Target, a MarR family transcriptional regulator from Pseudonocardiaceae (possibly one domain of it): MEDSPVALRVNLALRELLALAHDVQIALARRLGLGATDVQALQHLAAGTPMGTVDLAHALKIRSASATVLVDRLEAAGHVRRDPHPRDGRRVTLVVSEAARVEVRAALAPLVDAITRLTDGLAPGQAEVVARFLGDTTEILRAYAAEPPDAG
Starting binder, a 67-residue minibinder: SEESDEKFVEAMSARFKSKVERAKENGATKEEKEDLRFMQFVLAAFLDPEKRKELVDMLQEVLDSDD

Computed backbone of the complex, before any changes:
């Protein structure tokens, strides 16, 4: 079975997309005026697991003192607030504010708009094929990334 | 636009739900949990609080099962 010219173009396009993934995440953080660790913190806090500062330090794999500085900074900027723990009212959890969510939406909207317009230009059958192919490619990449390197 | 946002949310919510269901059946790796957290974080920026809570509850079932 020979490789088609289309398959080569697809492989090159995928390589280029992968090369940009990190840059897009940095650009999102920059548009929010945040560092990468700040955005990771917001992702953990948004996930719904009740988290205080110590829990967040463990999730981010940073020291507790560093997590405290990070939380204080996010709270002072209005991105995070303290709420009572849902199962133990004596404890507090950290939650992402509505203001932070508005900023995230504004930062992502241009990308969402551009991709939606591109997708809307496809016939429904074509869009379904694209979605399936991207999903399958994602599975392949995830499996590759999760496999430990050879010993030695 | 508002219309683009609605289409995005509908599609990504369906994808998120599908990935959660797969994770419940098969378990989730650390990387898969991080992907789900990112998807939920992005979706939450476009959703009202009640719909946000639905996604949070779904994700928490996956996170609680392996941690």
């Amino acid at each position: 079975m020979e490789d088609s010219p289309v398959a080569l173009r697809v492989n090159l396009a995928l390589r280029e997309l992968l090369a940009l993934a990190h840059d897009v995440q940095i650009a999102l953080a920059r548009r929010l005026g945040l560092g990468a660790t700040d955005v990771q913190a917001l992702q953990h806090l948004a996930a719904g697991t009740p988290m205080g500062t110590v829990d967040l330090a463990h999730a981010l794999k940073i020291r507790s003192a560093s997590a405290t500085v990070l939380v204080d900074r996010l709270e002072a900027a209005g991105h995070v607030r303290r709420d009572p723990h849902p199962r133990d009212g004596r404890r507090v959890t950290l939650v992402v504010s509505e203001a932070a969510r508005v900023e995230v939406r504004a930062a992502l909207a241009p990308l969402v708009d551009a991709i939606t317009r591109l997708t809307d230009g496809l016939a429904p059958g074509q869009a379904e094929v694209v979605a399936r192919f991207l999903g399958d490619t994602t599975e392949i990449l995830r499996a590759y990334a999760a496999e430990p390197p050879d010993a030695g | 636009s508002e219309e683009s946002d609605e289409k995005f949310v509908e599609a990504m919510s369906a994808r998120f739900k599908s990935k959660v269901e797969r994770a419940k059946e098969n378990g989730a790796t650390k990387e898969e949990k991080e992907d789900l957290r990112f998807m939920q974080f992005v979706l939450a920026a476009f959703l009202d609080p009640e719909k946000r809570k639905e996604l949070v509850d779904m994700l928490q079932e996956v996170l609680d099962s392996d941690d």

MarR family proteins bind DNA and control the genes nearby. No binding has been measured for anything on this page: the structures and the outcomes are all computed.

The binder is a bundle of three helices. Helix 1 and the loop before it meet a charged patch of the target. There the binder's S1 and S4 hydrogen-bond to D113, D5 forms a salt bridge with R105, K7 forms one with D120, and F8 lies against V112. Helix 2 crosses a greasier stretch: the binder's F38, F41, V42, A45 and F46 cover the target's L42, Q43, A46, V104, R105 and L108, while R37 rests on H44 and A47. Helix 3 sits over the target's A47 and G48 through V56 and L59, and its R52 pairs with E98.

Each candidate below changes one or two binder residues in the parent, meaning the best design so far. A mutation carries forward only if its candidate outscores the parent.

## Candidate 1: Q60F

Q60F puts a phenylalanine near the end of helix 3, and the candidate is far less likely to bind, by the model. In the parent, Q60 only grazes the target's G48 and T49, which lie in a loop. With F60 the model settles on no reliable placement, so there are no new contacts to read. A likely reason is that a large, greasy ring suits this polar loop edge poorly. The parent stays as it is.

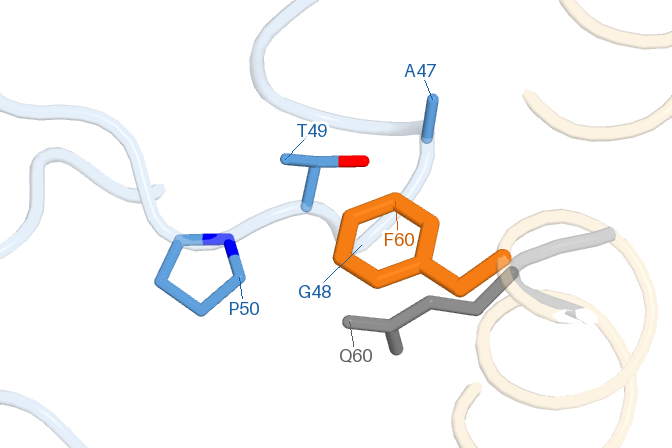
Q60F laid onto the parent's pose, near the target's A47, G48, T49 and P50; the old side chain is gray, the new one orange and the target's residues blue. These views use one predicted model apiece and draw its polar contacts as dashes; the text follows the consensus of the predictions, so the two can differ.

## Candidate 2: E6R with R37Y

This candidate joins E6R on helix 1 to R37Y on helix 2, and it scores far below the parent. The binder's E6 has no lasting contact with the target, whereas R37 lies along H44 and A47. The predicted complex loses its definition once both change. R37Y gives up a long, positively charged side chain at a real contact, which may be the costlier step, but the pair can't be separated here. Neither mutation is kept.

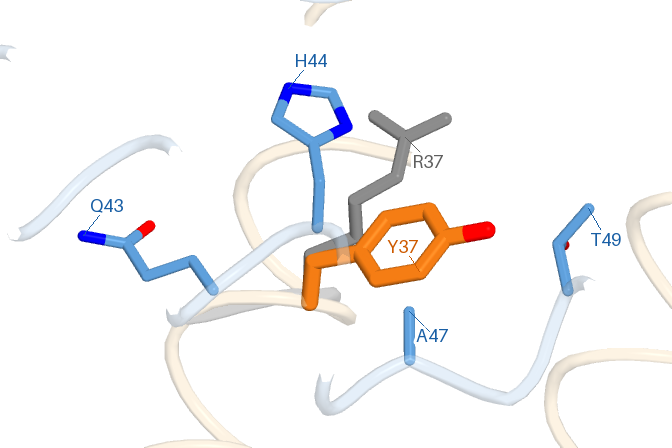
R37Y laid onto the parent's pose, near the target's Q43, H44, A47 and T49.

## Candidate 3: F8V

F8V trims an aromatic residue on helix 1 to a small branched one. By the model, the result is far less likely to bind. F8 is the binder's greasy contact with the target's V112, in a neighborhood otherwise held by polar and charged pairs. With V8 the model no longer places the binder with confidence. Valine is still nonpolar, so the loss probably comes from size: it covers less of V112 than the ring does. The parent keeps F8.

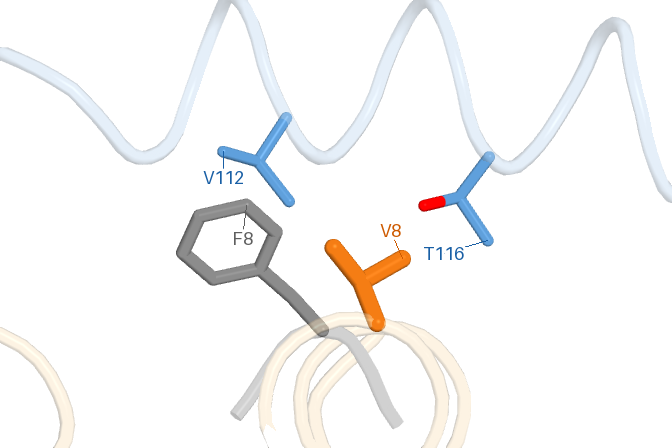
F8V, near the target's V112 and T116.

## Candidate 4: V56S with D64R

Two helix 3 mutations come together here, V56S and D64R, and the candidate scores far above the parent. V56 rests on the target's A47 and G48; S56 touches them only lightly, along with A46. D64 has no lasting contact with the target, and neither does R64. Elsewhere, the binder's K7 no longer leans on T116, and K30 moves out of its unfavorable closeness to the target's K61.

On balance the listed contacts get thinner, so they don't explain the size of the gain. Nor can it be assigned to either mutation, since neither is tried alone. Both carry forward, and this design is the new parent.

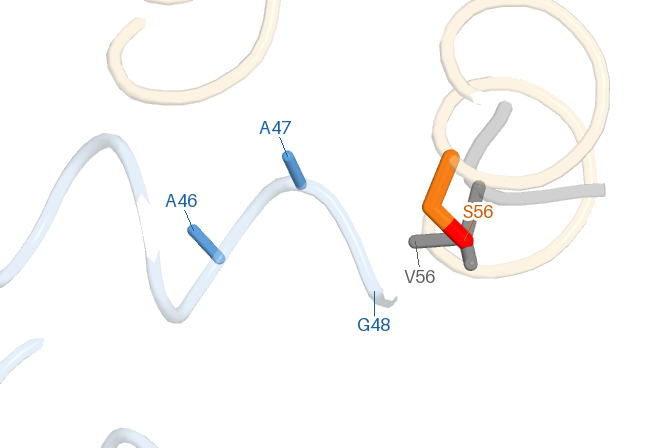
V56S, near the target's A46, A47 and G48.

## Candidate 5: A11S with R37Y

On the new parent, A11S on helix 1 is paired with R37Y on helix 2. The model rates this candidate far less likely to bind. A11 has no lasting contact with the target, and R37 now rests on H44 alone. No trustworthy placement comes back for the double mutant. As A11 isn't at the interface, the change at R37 is the more natural suspect, though this candidate can't prove it. The parent is unchanged.

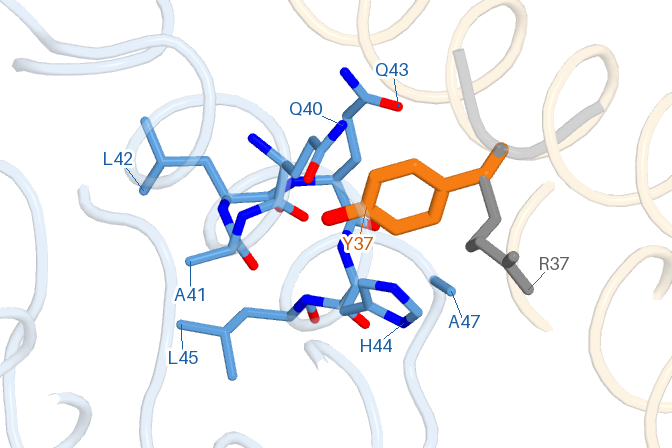
R37Y laid onto the parent's pose, near the target's Q40, A41, L42, Q43, H44, L45 and A47.

## Candidate 6: E25K with R37Y

E25K, at the far end of helix 1, joins R37Y, and the candidate falls far below the parent in predicted binding. E25 makes no steady contact with the target, so its switch from negative to positive has no visible partner there. R37 again gives up its place against the target's H44, and again the model can't settle the complex. The two effects remain mixed, and neither mutation is carried forward.

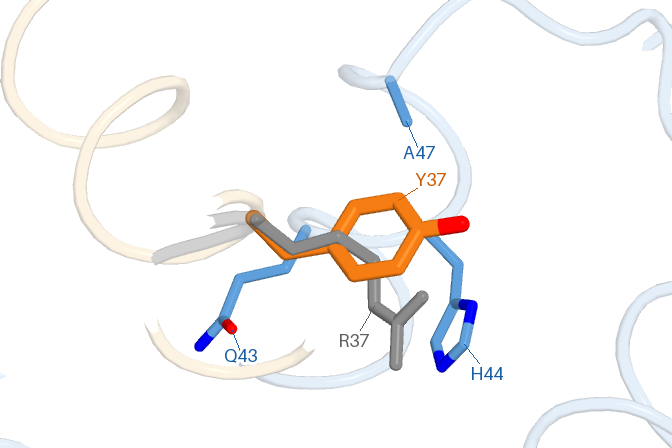
R37Y laid onto the parent's pose, near the target's Q43, H44 and A47.

## Candidate 7: R37Y

Here R37Y stands alone, and it still scores far below the parent. That isolates the position: exchanging this one arginine is enough to cost the model its confident placement. R37 lies against the target's H44. Tyrosine could in principle stack on a histidine, but it lacks arginine's charge and reach, and that is the probable reason it fails. The parent keeps R37.

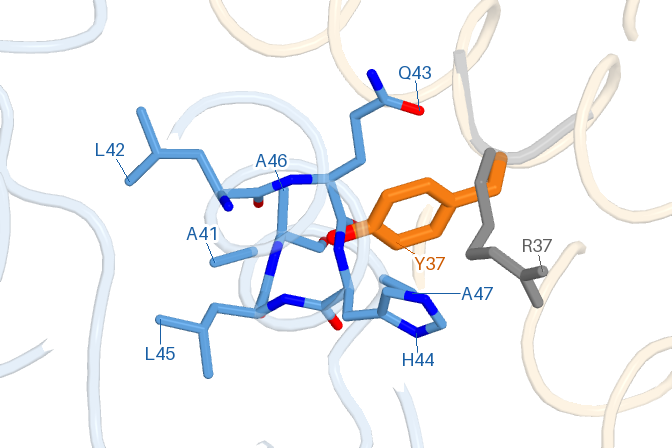
R37Y laid onto the parent's pose, near the target's A41, L42, Q43, H44, L45, A46 and A47.

## Candidate 8: E54K

E54K reverses a charge on helix 3. The candidate is less likely to bind, by the model, though the drop is plain rather than drastic. Neither E54 nor K54 has a lasting contact with the target, so the contacts offer no explanation. The cause may lie within the binder itself, but nothing here shows it. E54 stays.

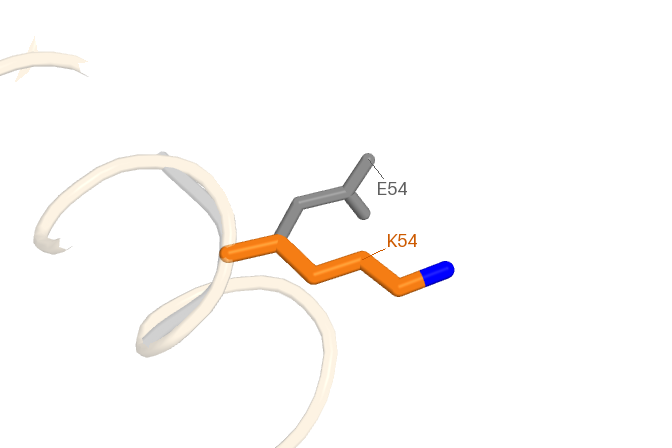
E54K, with no target residue close enough to be drawn.

## Candidate 9: R52W

R52W swaps an arginine on helix 3 for a bulky aromatic, and the candidate scores far below the parent. R52 forms a salt bridge with the target's E98 and also lies against R101, despite the like charges. Tryptophan offers plenty of surface but no positive charge, so the bond to E98 has to go. That loss is the likely reason the model no longer finds a dependable pose. R52 is retained.

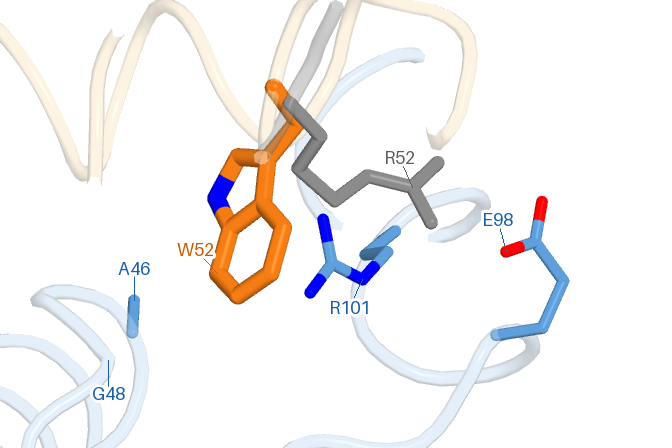
R52W, near the target's A46, G48, E98 and R101.

## Candidate 10: L59R

L59R places a charge where helix 3 has a leucine. By the model, binding becomes far less likely. L59 rests on the target's A47, a small nonpolar residue that suits a greasy neighbor and gives a charged group nothing to pair with. That mismatch probably explains why the predicted placement falls apart. The parent goes on with L59.

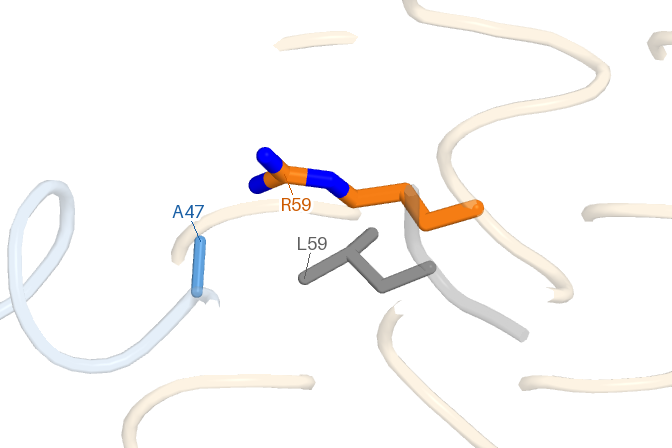
L59R, near the target's A47.

## Candidate 11: F38L

F38L keeps a greasy side chain on helix 2 but removes its ring, and the candidate is far less likely to bind, by the model. F38 lies against the target's Q25 and Q43. Leucine is nonpolar too, so polarity can't be the issue; more likely, the flat aromatic ring covers these two glutamines better than a smaller side chain can. With L38 there is no pose to rely on, and F38 stays.

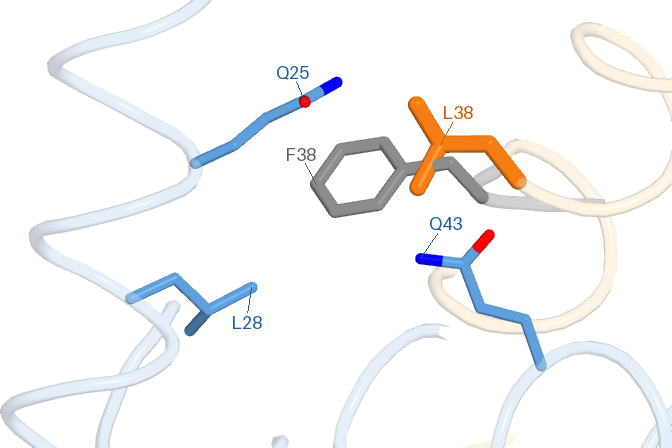
F38L, near the target's Q25, L28 and Q43.

## Candidate 12: R37Y with L47M

R37Y returns, this time beside L47M in the loop between helices 2 and 3. The pair scores far below the parent. L47 has no steady contact with the target, and the change to methionine is mild. R37Y alone is already enough to bring a fall of this kind, so the outcome says little about L47M, except that it doesn't rescue the design. Neither is kept.

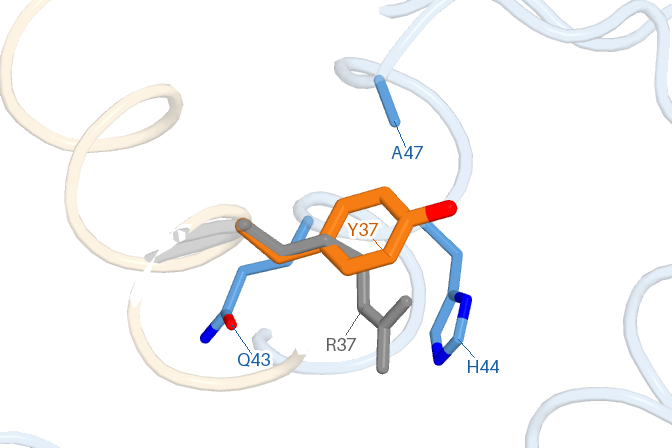
R37Y laid onto the parent's pose, near the target's Q43, H44 and A47.

## Candidate 13: R52D with L59I

Both mutations, R52D and L59I, fall on helix 3, and together they leave the candidate far less likely to bind, by the model. R52D sets a negative charge facing the target's E98, where the parent has a salt bridge. L59I is gentle by comparison, one greasy residue for another against A47. Repulsion from E98 is the likelier trouble, but L59I isn't tried by itself and can't be cleared. The parent stands.

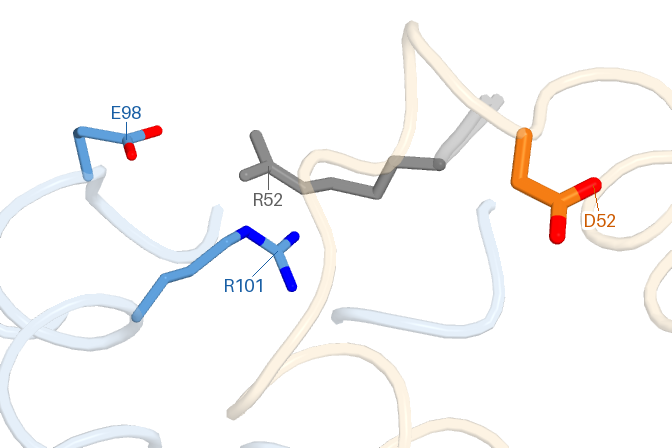
R52D laid onto the parent's pose, near the target's E98 and R101.

## Candidate 14: R52E

R52E reverses the charge at the same position with a longer acid, and as a single mutation. It scores far below the parent. The binder's E52 would face the target's E98, like against like. The target's R101 is also close and could in principle welcome an acid, yet that doesn't save the prediction. Along with R52W, this suggests that the positive charge matching E98 is what counts. R52 remains.

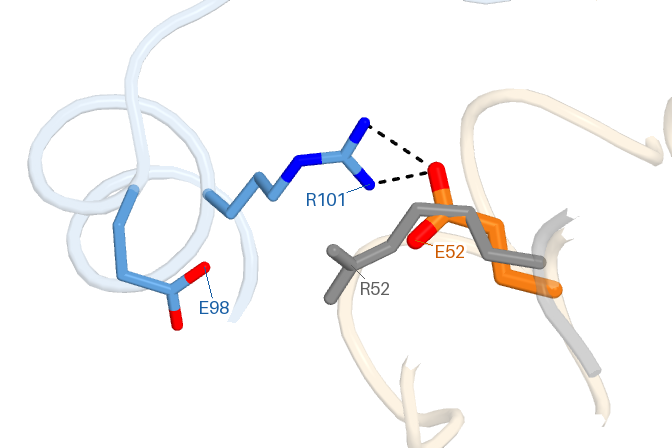
R52E, near the target's E98 and R101.

## Candidate 15: K30R with F38N

K30R and F38N both lie on helix 2, and the candidate is far less likely to bind, by the model. This time the binder is still placed. N38 hydrogen-bonds to the target's Q43, and R30 loses the slight brush with K61. New contacts even appear: the binder's K19 with E139, D35 with R142, and F41 against A46.

On paper that looks richer, yet the prediction drops steeply. The missing ring at position 38 is a fair suspect, as F38L also fails, but K30R is not isolated. Both are dropped.

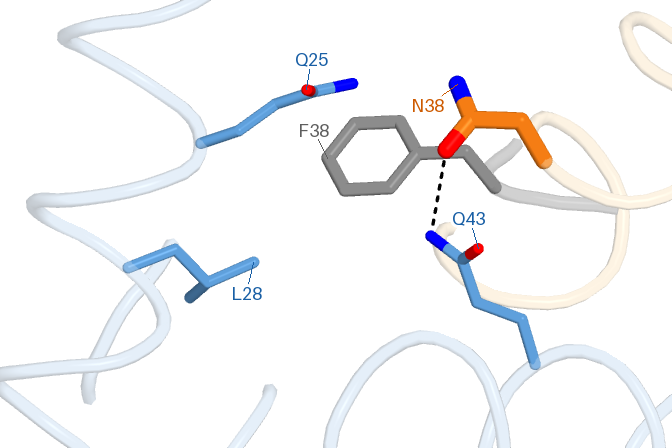
F38N, near the target's Q25, L28 and Q43.

## Candidate 16: L63R

L63R brings a charge to the last turns of helix 3, and the candidate scores far below the parent. L63 only skims the target's A47; R63 skims both A47 and H44. The contact is no smaller, then, but it is of a poorer kind: a positive charge finds no acidic partner in either residue. That may be the reason, though such faint contacts explain a large drop only in part. L63 stays.

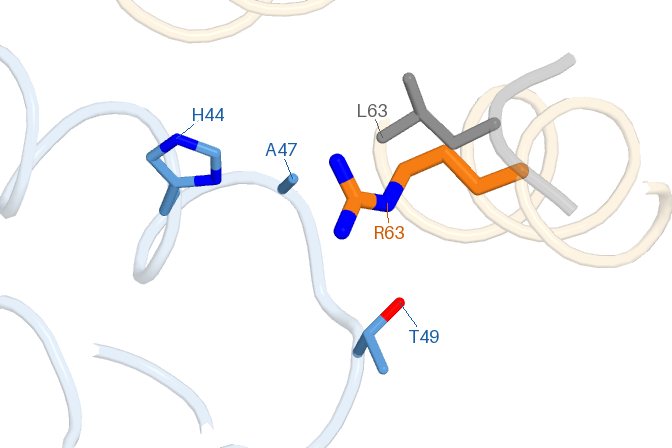
L63R, near the target's H44, A47 and T49.

## Candidate 17: Q40N

Q40N shortens a helix 2 side chain while keeping its amide, and the candidate is more likely to bind, by the model. Q40 hydrogen-bonds to the backbone of the target's A46, and N40 does the same. The bond survives the change, so the contacts don't say where the gain comes from; a closer fit of the shorter side chain is possible. Q40N carries forward.

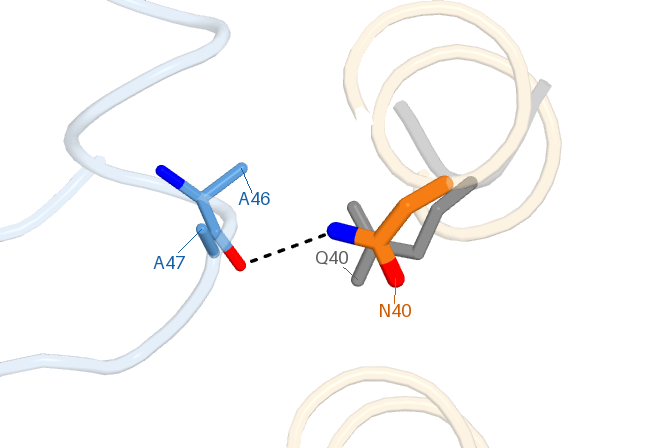
Q40N, near the target's A46 and A47.

## The final design

The best design is the last parent, with V56S, D64R and Q40N: SEESDEKFVEAMSARFKSKVERAKENGATKEEKEDLRFMNFVLAAFLDPEKRKELSDMLQEVLRSDD

It scores far above the starting binder, and the model is confident of its interface.

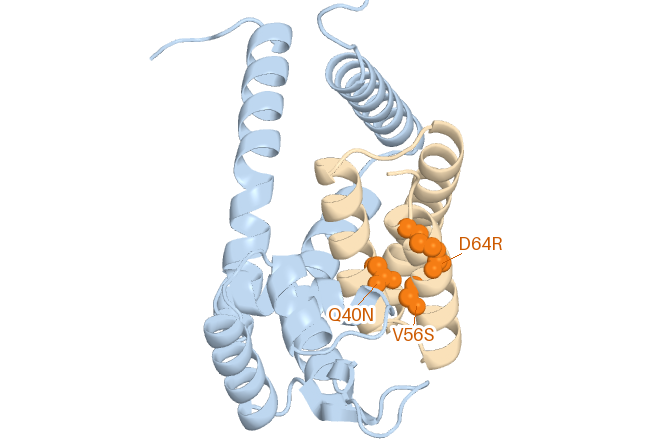
The whole final complex, target pale blue and binder pale orange, with the side chains that differ from the start as orange spheres.

## What this target wants from a binder

On helix 2, the predictions favor an aromatic ring at position 38, over the target's Q25 and Q43; leucine fails there, and so does asparagine, though the latter comes with K30R. Position 37 wants arginine against H44, since tyrosine fails even alone. Position 40 wants a short amide that can reach the backbone of A46. F41, V42, A45 and F46 cover the target's L42, V104 and L108, and are best left greasy, although none of them is tested.

On helix 3, position 52 needs a positive charge for E98: a neutral ring and an acid both fail as single mutations. Position 59 should stay nonpolar over A47, and L63 shouldn't become arginine. S56 and R64 are worth keeping as a pair, with their separate shares unknown. Phenylalanine is a poor choice at position 60, where the final design's Q60 hydrogen-bonds to the backbone of A47.

On helix 1, position 8 wants a full aromatic ring against V112. Around it, S4 with D113, D5 with R105 and K7 with D120 are sensible matches to keep, though untested.

Above all, the predictions warn against losing charge at R52, losing rings at F8 and F38, and putting charge over A47. Positions away from the target aren't free either, as E54K shows.